User: My target is EthD, the ethyl tert-butyl ether degradation protein from Actinomycetes, and my binder is an antibody Fv.

Target: MTKLVVLYGNPTHPTEFDDYFIKTHLPLVERMPRVRGVDHGHVRSLDGSAPPYFLSVQVVFDSLDDLEAATASAEGQAAAADVANFATGGATIFVQDASPKGTTR

Starting design: VH: EVKLVESGEGLVKPGGSLKLSCAASGFTMSSFEMSWVRQTPEKRLDWVAYISMRGSVKYYADTVKGRFTISRDNARNTLYLQMSSLKSEDTAMYYCTRRAFFSISEEDNVWGTGTTVTVSS VL: DIVMTQSQKFMSTSVGDRVSVTCKASQNVELLVAWYQQKSGQSPKVVIYSGTKRASGVPDRFTGSGSGTDFTLTISNVQSEDLAEYFCHQRLQFPYTFGGGTKLEIK

What is the site like?

Reply: It is an alanine-rich helical surface beside hydrophobic strand residues. The heavy chain (HC) gathers CDR-H2 around target E68 and reaches the strands with CDR-H3, while the light chain (LC) rests on target Q77, A81 and A84. Numbering is sequential along each chain, not by an antibody scheme. All structures here are modelled, and all binding effects are predicted from them rather than measured.

User: How does E to Q at HC position 33 stack up against the starting design?

Reply: Roughly level in predicted binding, so the start remains the current lead. Either side chain at this CDR-H1 position only grazes target T71. Elsewhere, HC S103 gains a backbone hydrogen bond to target Q77 and HC I104 leaves target V83, among shifts that bring no net benefit.

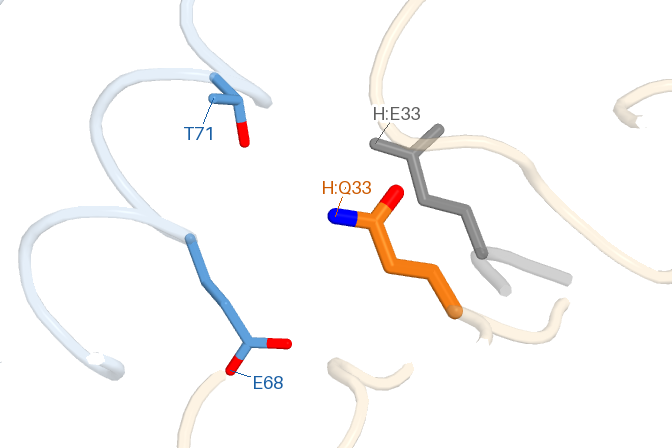
E to Q at HC position 33, with the old side chain gray, the new one orange, and target E68 and T71 blue. Only one of the repeated predictions is pictured each time, with dashes for its possible hydrogen bonds; the discussion ignores those that don't recur across predictions.

User: Does R to F at HC position 54, together with S to T at HC position 56, sacrifice binding strength?

Reply: No, predicted strength improves, and this becomes the current lead. In CDR-H2, F54 gives up the arginine's salt bridge to target D65, keeps its contacts with target L64 and E68, and reaches target V95. HC T56 retains the serine's hydrogen bond to target E68, adds one through the backbone, and packs against target L64, D65 and E68. Extra packing plausibly outweighs the salt bridge, though neither substitution can be credited alone.

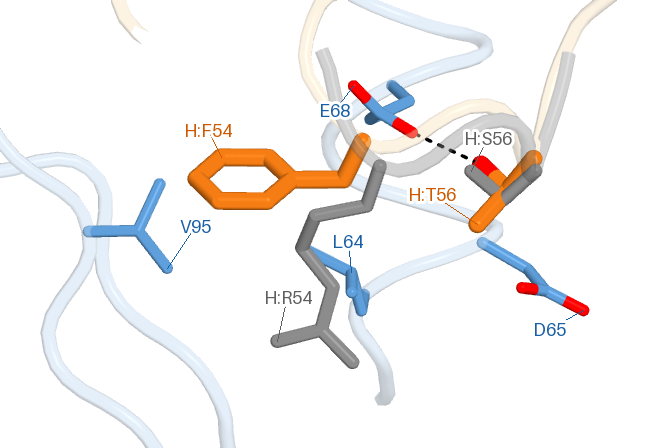
R to F at HC position 54 and S to T at HC position 56, with the old binder overlaid on the new pose, near target L64, D65, E68 and V95.

User: Does S to Q at HC position 52 lose or gain affinity?

Reply: It is predicted to lose a great deal. The CDR-H2 serine sits against target E68 and hydrogen-bonds to it. The glutamine variant cannot be placed reliably, so crowding by the longer side chain is only a guess.

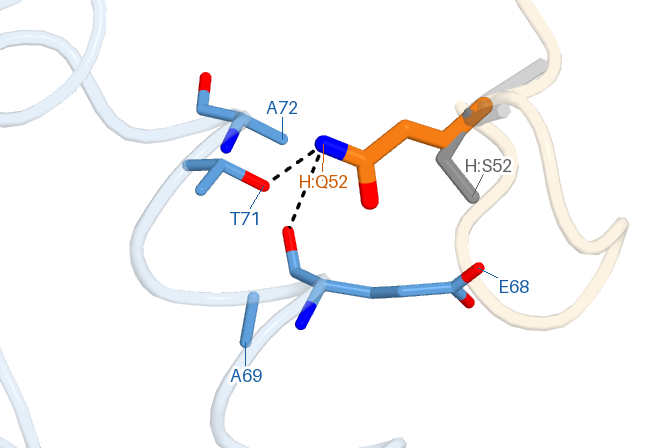
S to Q at HC position 52, with target E68, A69, T71 and A72.

User: Is F to Y at HC position 101 worth synthesizing for tighter binding?

Reply: Probably not; computed binding looks unchanged. Both rings at this CDR-H3 position lie against target T71, G76, A80 and I93. Tyrosine adds a hydrogen bond to the target G76 backbone, perhaps offset as HC F54 loses target V95 and LC L92 loses target A74.

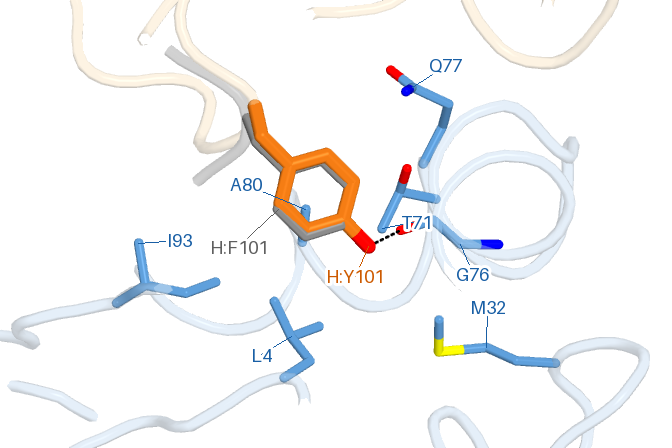
F to Y at HC position 101, among target residues including T71, G76, A80 and I93.

User: In which direction does F to I at HC position 102 push binding?

Reply: Upward, by prediction, and the substitution joins the current lead. In CDR-H3, phenylalanine touches target V6, A80, V83, A91 and I93, whereas isoleucine keeps only A80, V83 and I93. The contacts alone do not explain the gain, but a compact, branched side chain may fit this hydrophobic patch more comfortably.

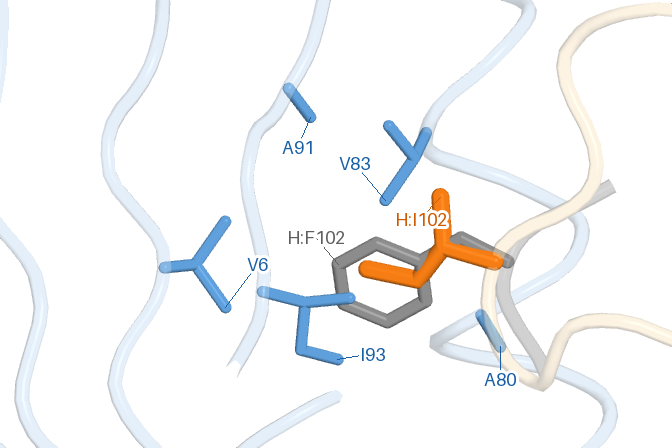
F to I at HC position 102, with target V6, A80, V83, A91 and I93.

User: How does Y to W at HC position 50 compare with the current lead?

Reply: Behind it in modelled binding. Both residues at this CDR-H2 position contact target A72, and HC Y59 now joins in. However, LC L32 loses target Q77, and LC K53 loses target A84 and its hydrogen bond to target N85. The larger ring may disturb how the LC sits.

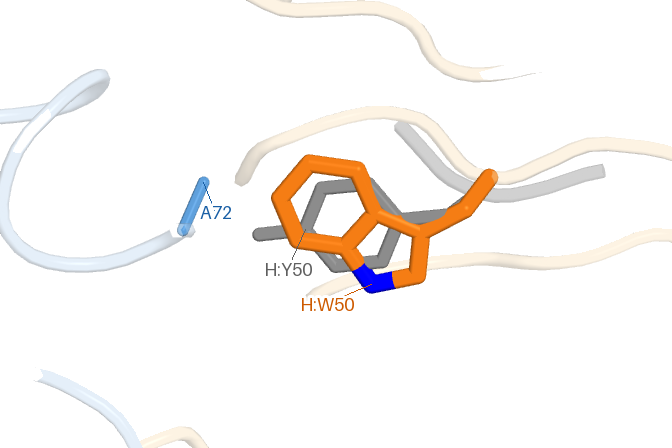
Y to W at HC position 50, beside target A72.

User: Does S to E at LC position 50 cost binding strength?

Reply: No, predicted strength is preserved, though the current lead stays as it is. The CDR-L2 serine hardly reaches target A81, while glutamate packs against it, and HC V57 loses target A72. An alanine offers the new charge no partner, which may be why the extra reach earns nothing.

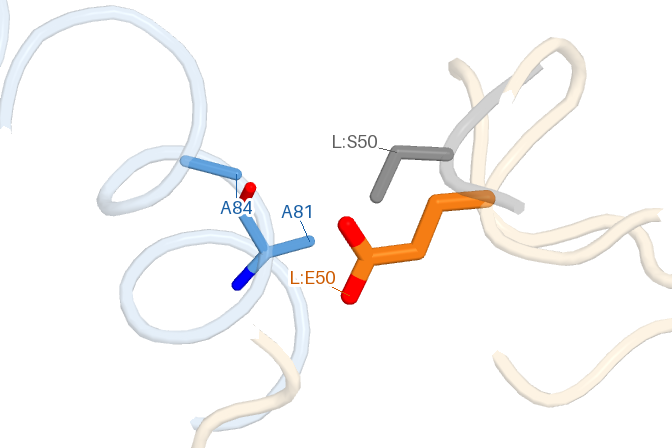
S to E at LC position 50, with target A81 and A84.

User: Is affinity lost or gained with S to K at HC position 52?

Reply: It is lost, according to the prediction. Lysine spreads over target E68, T71 and A72 and hydrogen-bonds to T71, but the serine's bond to E68 disappears, as does the bond from HC E33 to target Q77. A short hydroxyl seems to suit target E68 better than a long side chain, even a positively charged one.

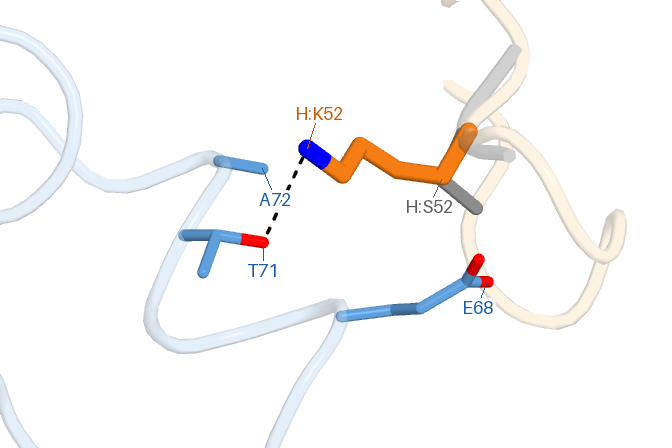
S to K at HC position 52, with target E68, T71 and A72.

User: Is it worth making I to E at HC position 102 together with I to Y at HC position 104?

Reply: No, that variant is expected to bind far worse. In CDR-H3, E102 keeps target I93 but loses target A80 and V83. HC Y104 trades target G90 for V83, A84 and a hydrogen bond to the A91 backbone, while LC K53 loses target A84 and N85. A carboxylate in a hydrophobic patch is a likely cause, but this trial does not separate the substitutions.

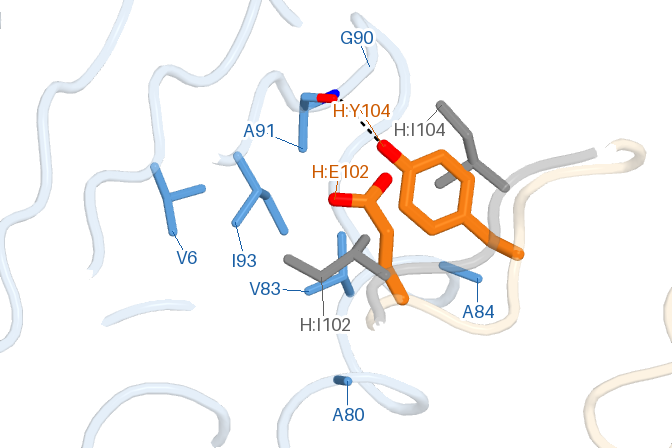
I to E at HC position 102 and I to Y at HC position 104, with target residues including A80, V83, A84, A91 and I93.

User: Which way does F to L at LC position 94 move binding?

Reply: Upward in the prediction, making this the current lead. Both side chains at this CDR-L3 position only brush target A72, and no contacts change elsewhere, so they leave the improvement unexplained.

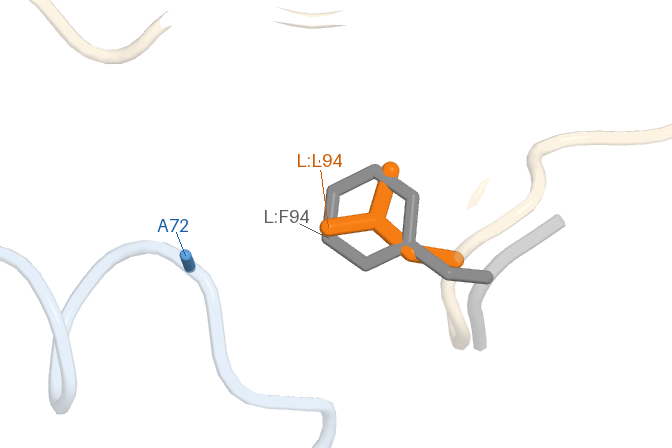
F to L at LC position 94, near target A72.

User: How does L to Y at LC position 92 stack up against the current lead?

Reply: Roughly level in computed binding, so leucine stays. Either residue at this CDR-L3 position rests on target A74, and HC T56 adds packing against target E68. Leucine may already cover what a small alanine has to offer.

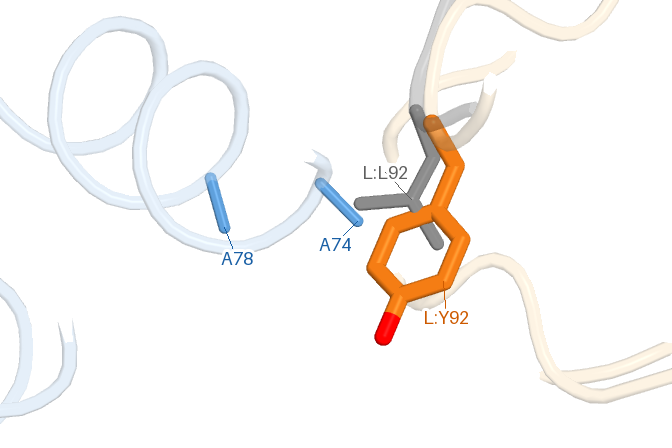
L to Y at LC position 92, with target A74 and A78.

User: Does Q to K at LC position 93 sacrifice binding strength?

Reply: No, modelled strength holds steady, and glutamine is kept. It has no stable target contact in CDR-L3, and lysine merely skims target A74, so the added charge seems to have little to act on.

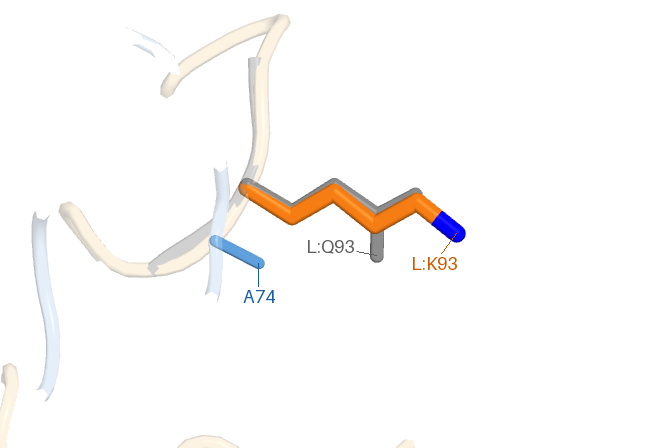
Q to K at LC position 93, near target A74.

User: Does S to Q at HC position 52 lose or gain affinity on the current lead as it now stands?

Reply: It again loses heavily in predicted affinity. Here glutamine lies against target E68 and A72, and HC V57 picks up target A69. Like lysine, glutamine hydrogen-bonds to target T71 in place of E68, which suggests that the serine's bond is hard to replace.

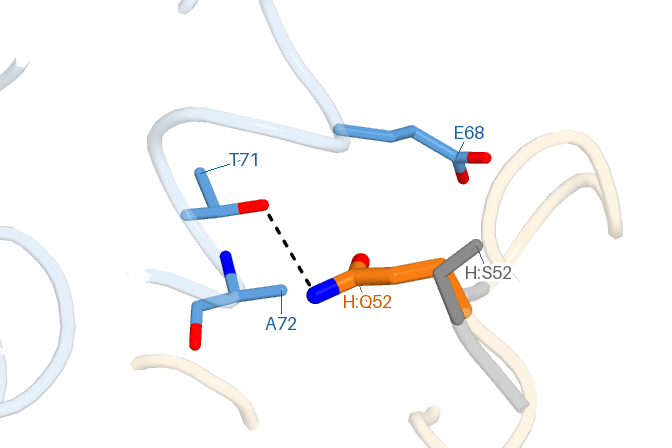
S to Q at HC position 52, with target E68, T71 and A72.

User: Is Y to D at HC position 50 worth synthesizing?

Reply: No, its predicted binding is far worse. Tyrosine covers target A72, whereas aspartate finds no lasting contact. HC Y59 and I104 gain contacts, but HC T56 loses target D65, HC V57 loses target E68, and LC L32 loses target Q77. Taken with the tryptophan trial, this suggests that tyrosine has the size and character to seat both chains.

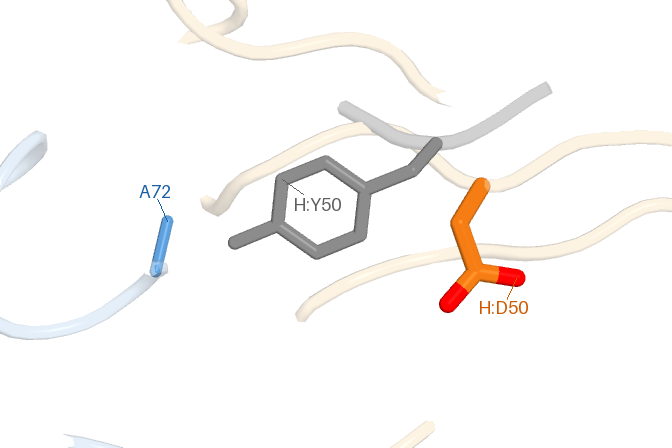
Y to D at HC position 50, with target A72.

User: In which direction does S to V at HC position 103 push binding?

Reply: Nowhere; predicted binding stays put, and serine remains. This CDR-H3 position only grazes target A84 with either side chain, so valine probably has little surface to bury.

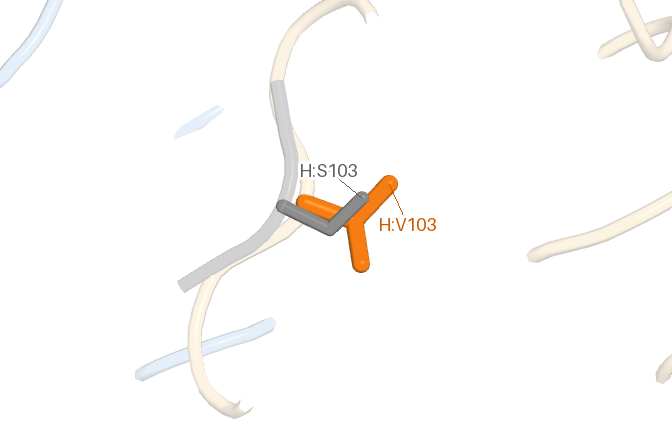
S to V at HC position 103, with no target residue close enough to draw.

User: Where does F to I at HC position 54 stand against the current lead?

Reply: Far behind it in computed binding. Isoleucine keeps target L64 and E68, including the backbone hydrogen bond, but misses target V95. The ring's reach and flat shape may both matter. The missing contact is unlikely to be the whole story, since the HC Y101 variant also lacks it and stays level.

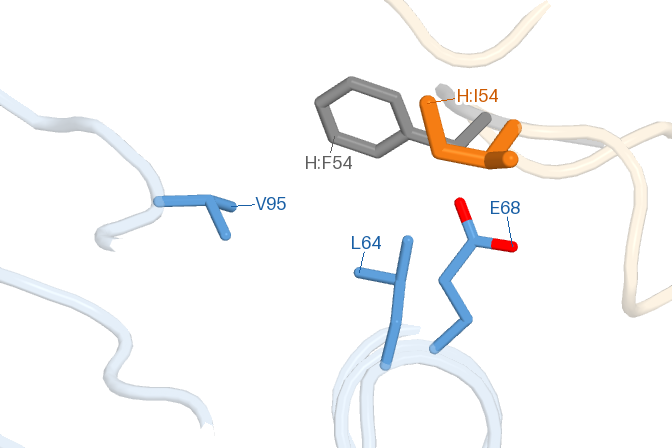
F to I at HC position 54, with target L64, E68 and V95.

User: Does G to R at HC position 55, together with Y to V at LC position 96, sacrifice binding strength?

Reply: Yes, predicted strength falls sharply. In CDR-H2, arginine makes only glancing contact with target E68, as glycine does. In CDR-L3, valine loses the tyrosine's light touch on target A72 and Q77, while LC L32 leaves target Q77 and LC L92 leaves target A74. Losing either glycine's backbone freedom or tyrosine's supporting bulk could be responsible, and this trial cannot tell which.

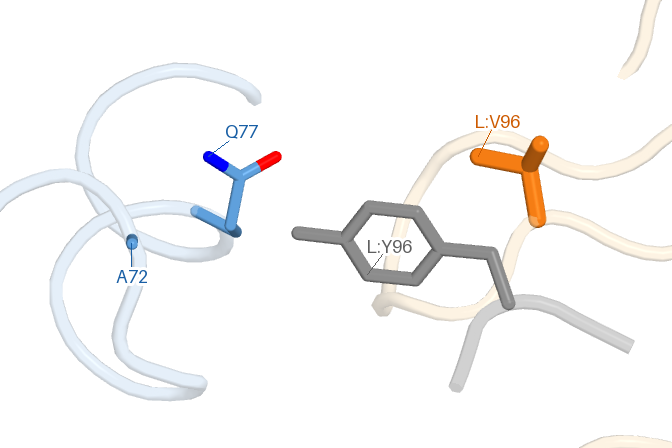
Y to V at LC position 96, with target A72 and Q77.

User: Which design is best overall?

Reply: The one carrying R to F at HC position 54, S to T at HC position 56, F to I at HC position 102 and F to L at LC position 94. It is predicted to bind far better than the start, and its interface is modelled with confidence.

Final design: VH: EVKLVESGEGLVKPGGSLKLSCAASGFTMSSFEMSWVRQTPEKRLDWVAYISMFGTVKYYADTVKGRFTISRDNARNTLYLQMSSLKSEDTAMYYCTRRAFISISEEDNVWGTGTTVTVSS VL: DIVMTQSQKFMSTSVGDRVSVTCKASQNVELLVAWYQQKSGQSPKVVIYSGTKRASGVPDRFTGSGSGTDFTLTISNVQSEDLAEYFCHQRLQLPYTFGGGTKLEIK

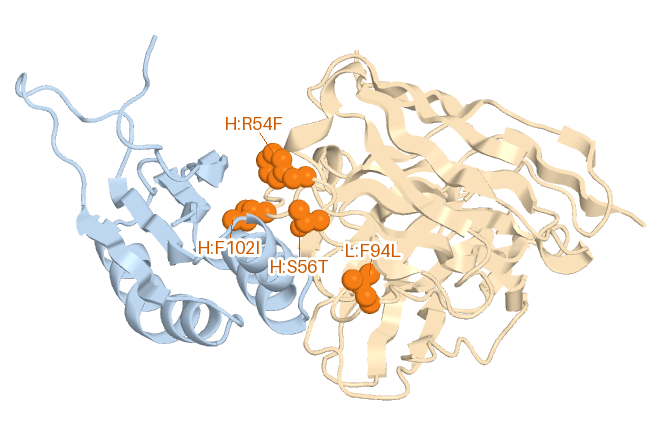
The whole final complex, with the target pale blue, the binder pale orange, and side chains that differ from the start as orange spheres.

User: What does this target want from a binder?

Reply: The predictions favor hydrogen bonds around target E68, flanked by well-fitted hydrophobic packing. Small hydroxyl residues at HC 52 and 56 supply those bonds, along with the CDR-H2 backbone. Phenylalanine is favored at HC 54 against target L64 and V95, and tyrosine at HC 50 over target A72. The patch around target A80 and I93 takes either phenylalanine or tyrosine at HC 101 and prefers isoleucine at HC 102. HC E33 and R99 hydrogen-bond to target Q77, LC L32, K53 and L92 line the helical surface, and leucine is preferred to phenylalanine at LC 94.

The predictions argue against long side chains at HC 52, tryptophan or aspartate at HC 50, and isoleucine at HC 54. They also disfavor HC E102 paired with HC Y104, and HC R55 paired with LC V96. Added charge or bulk at the rim brings little, so they favor fitting the side chains around target E68 and the hydrophobic patch over simply adding contacts.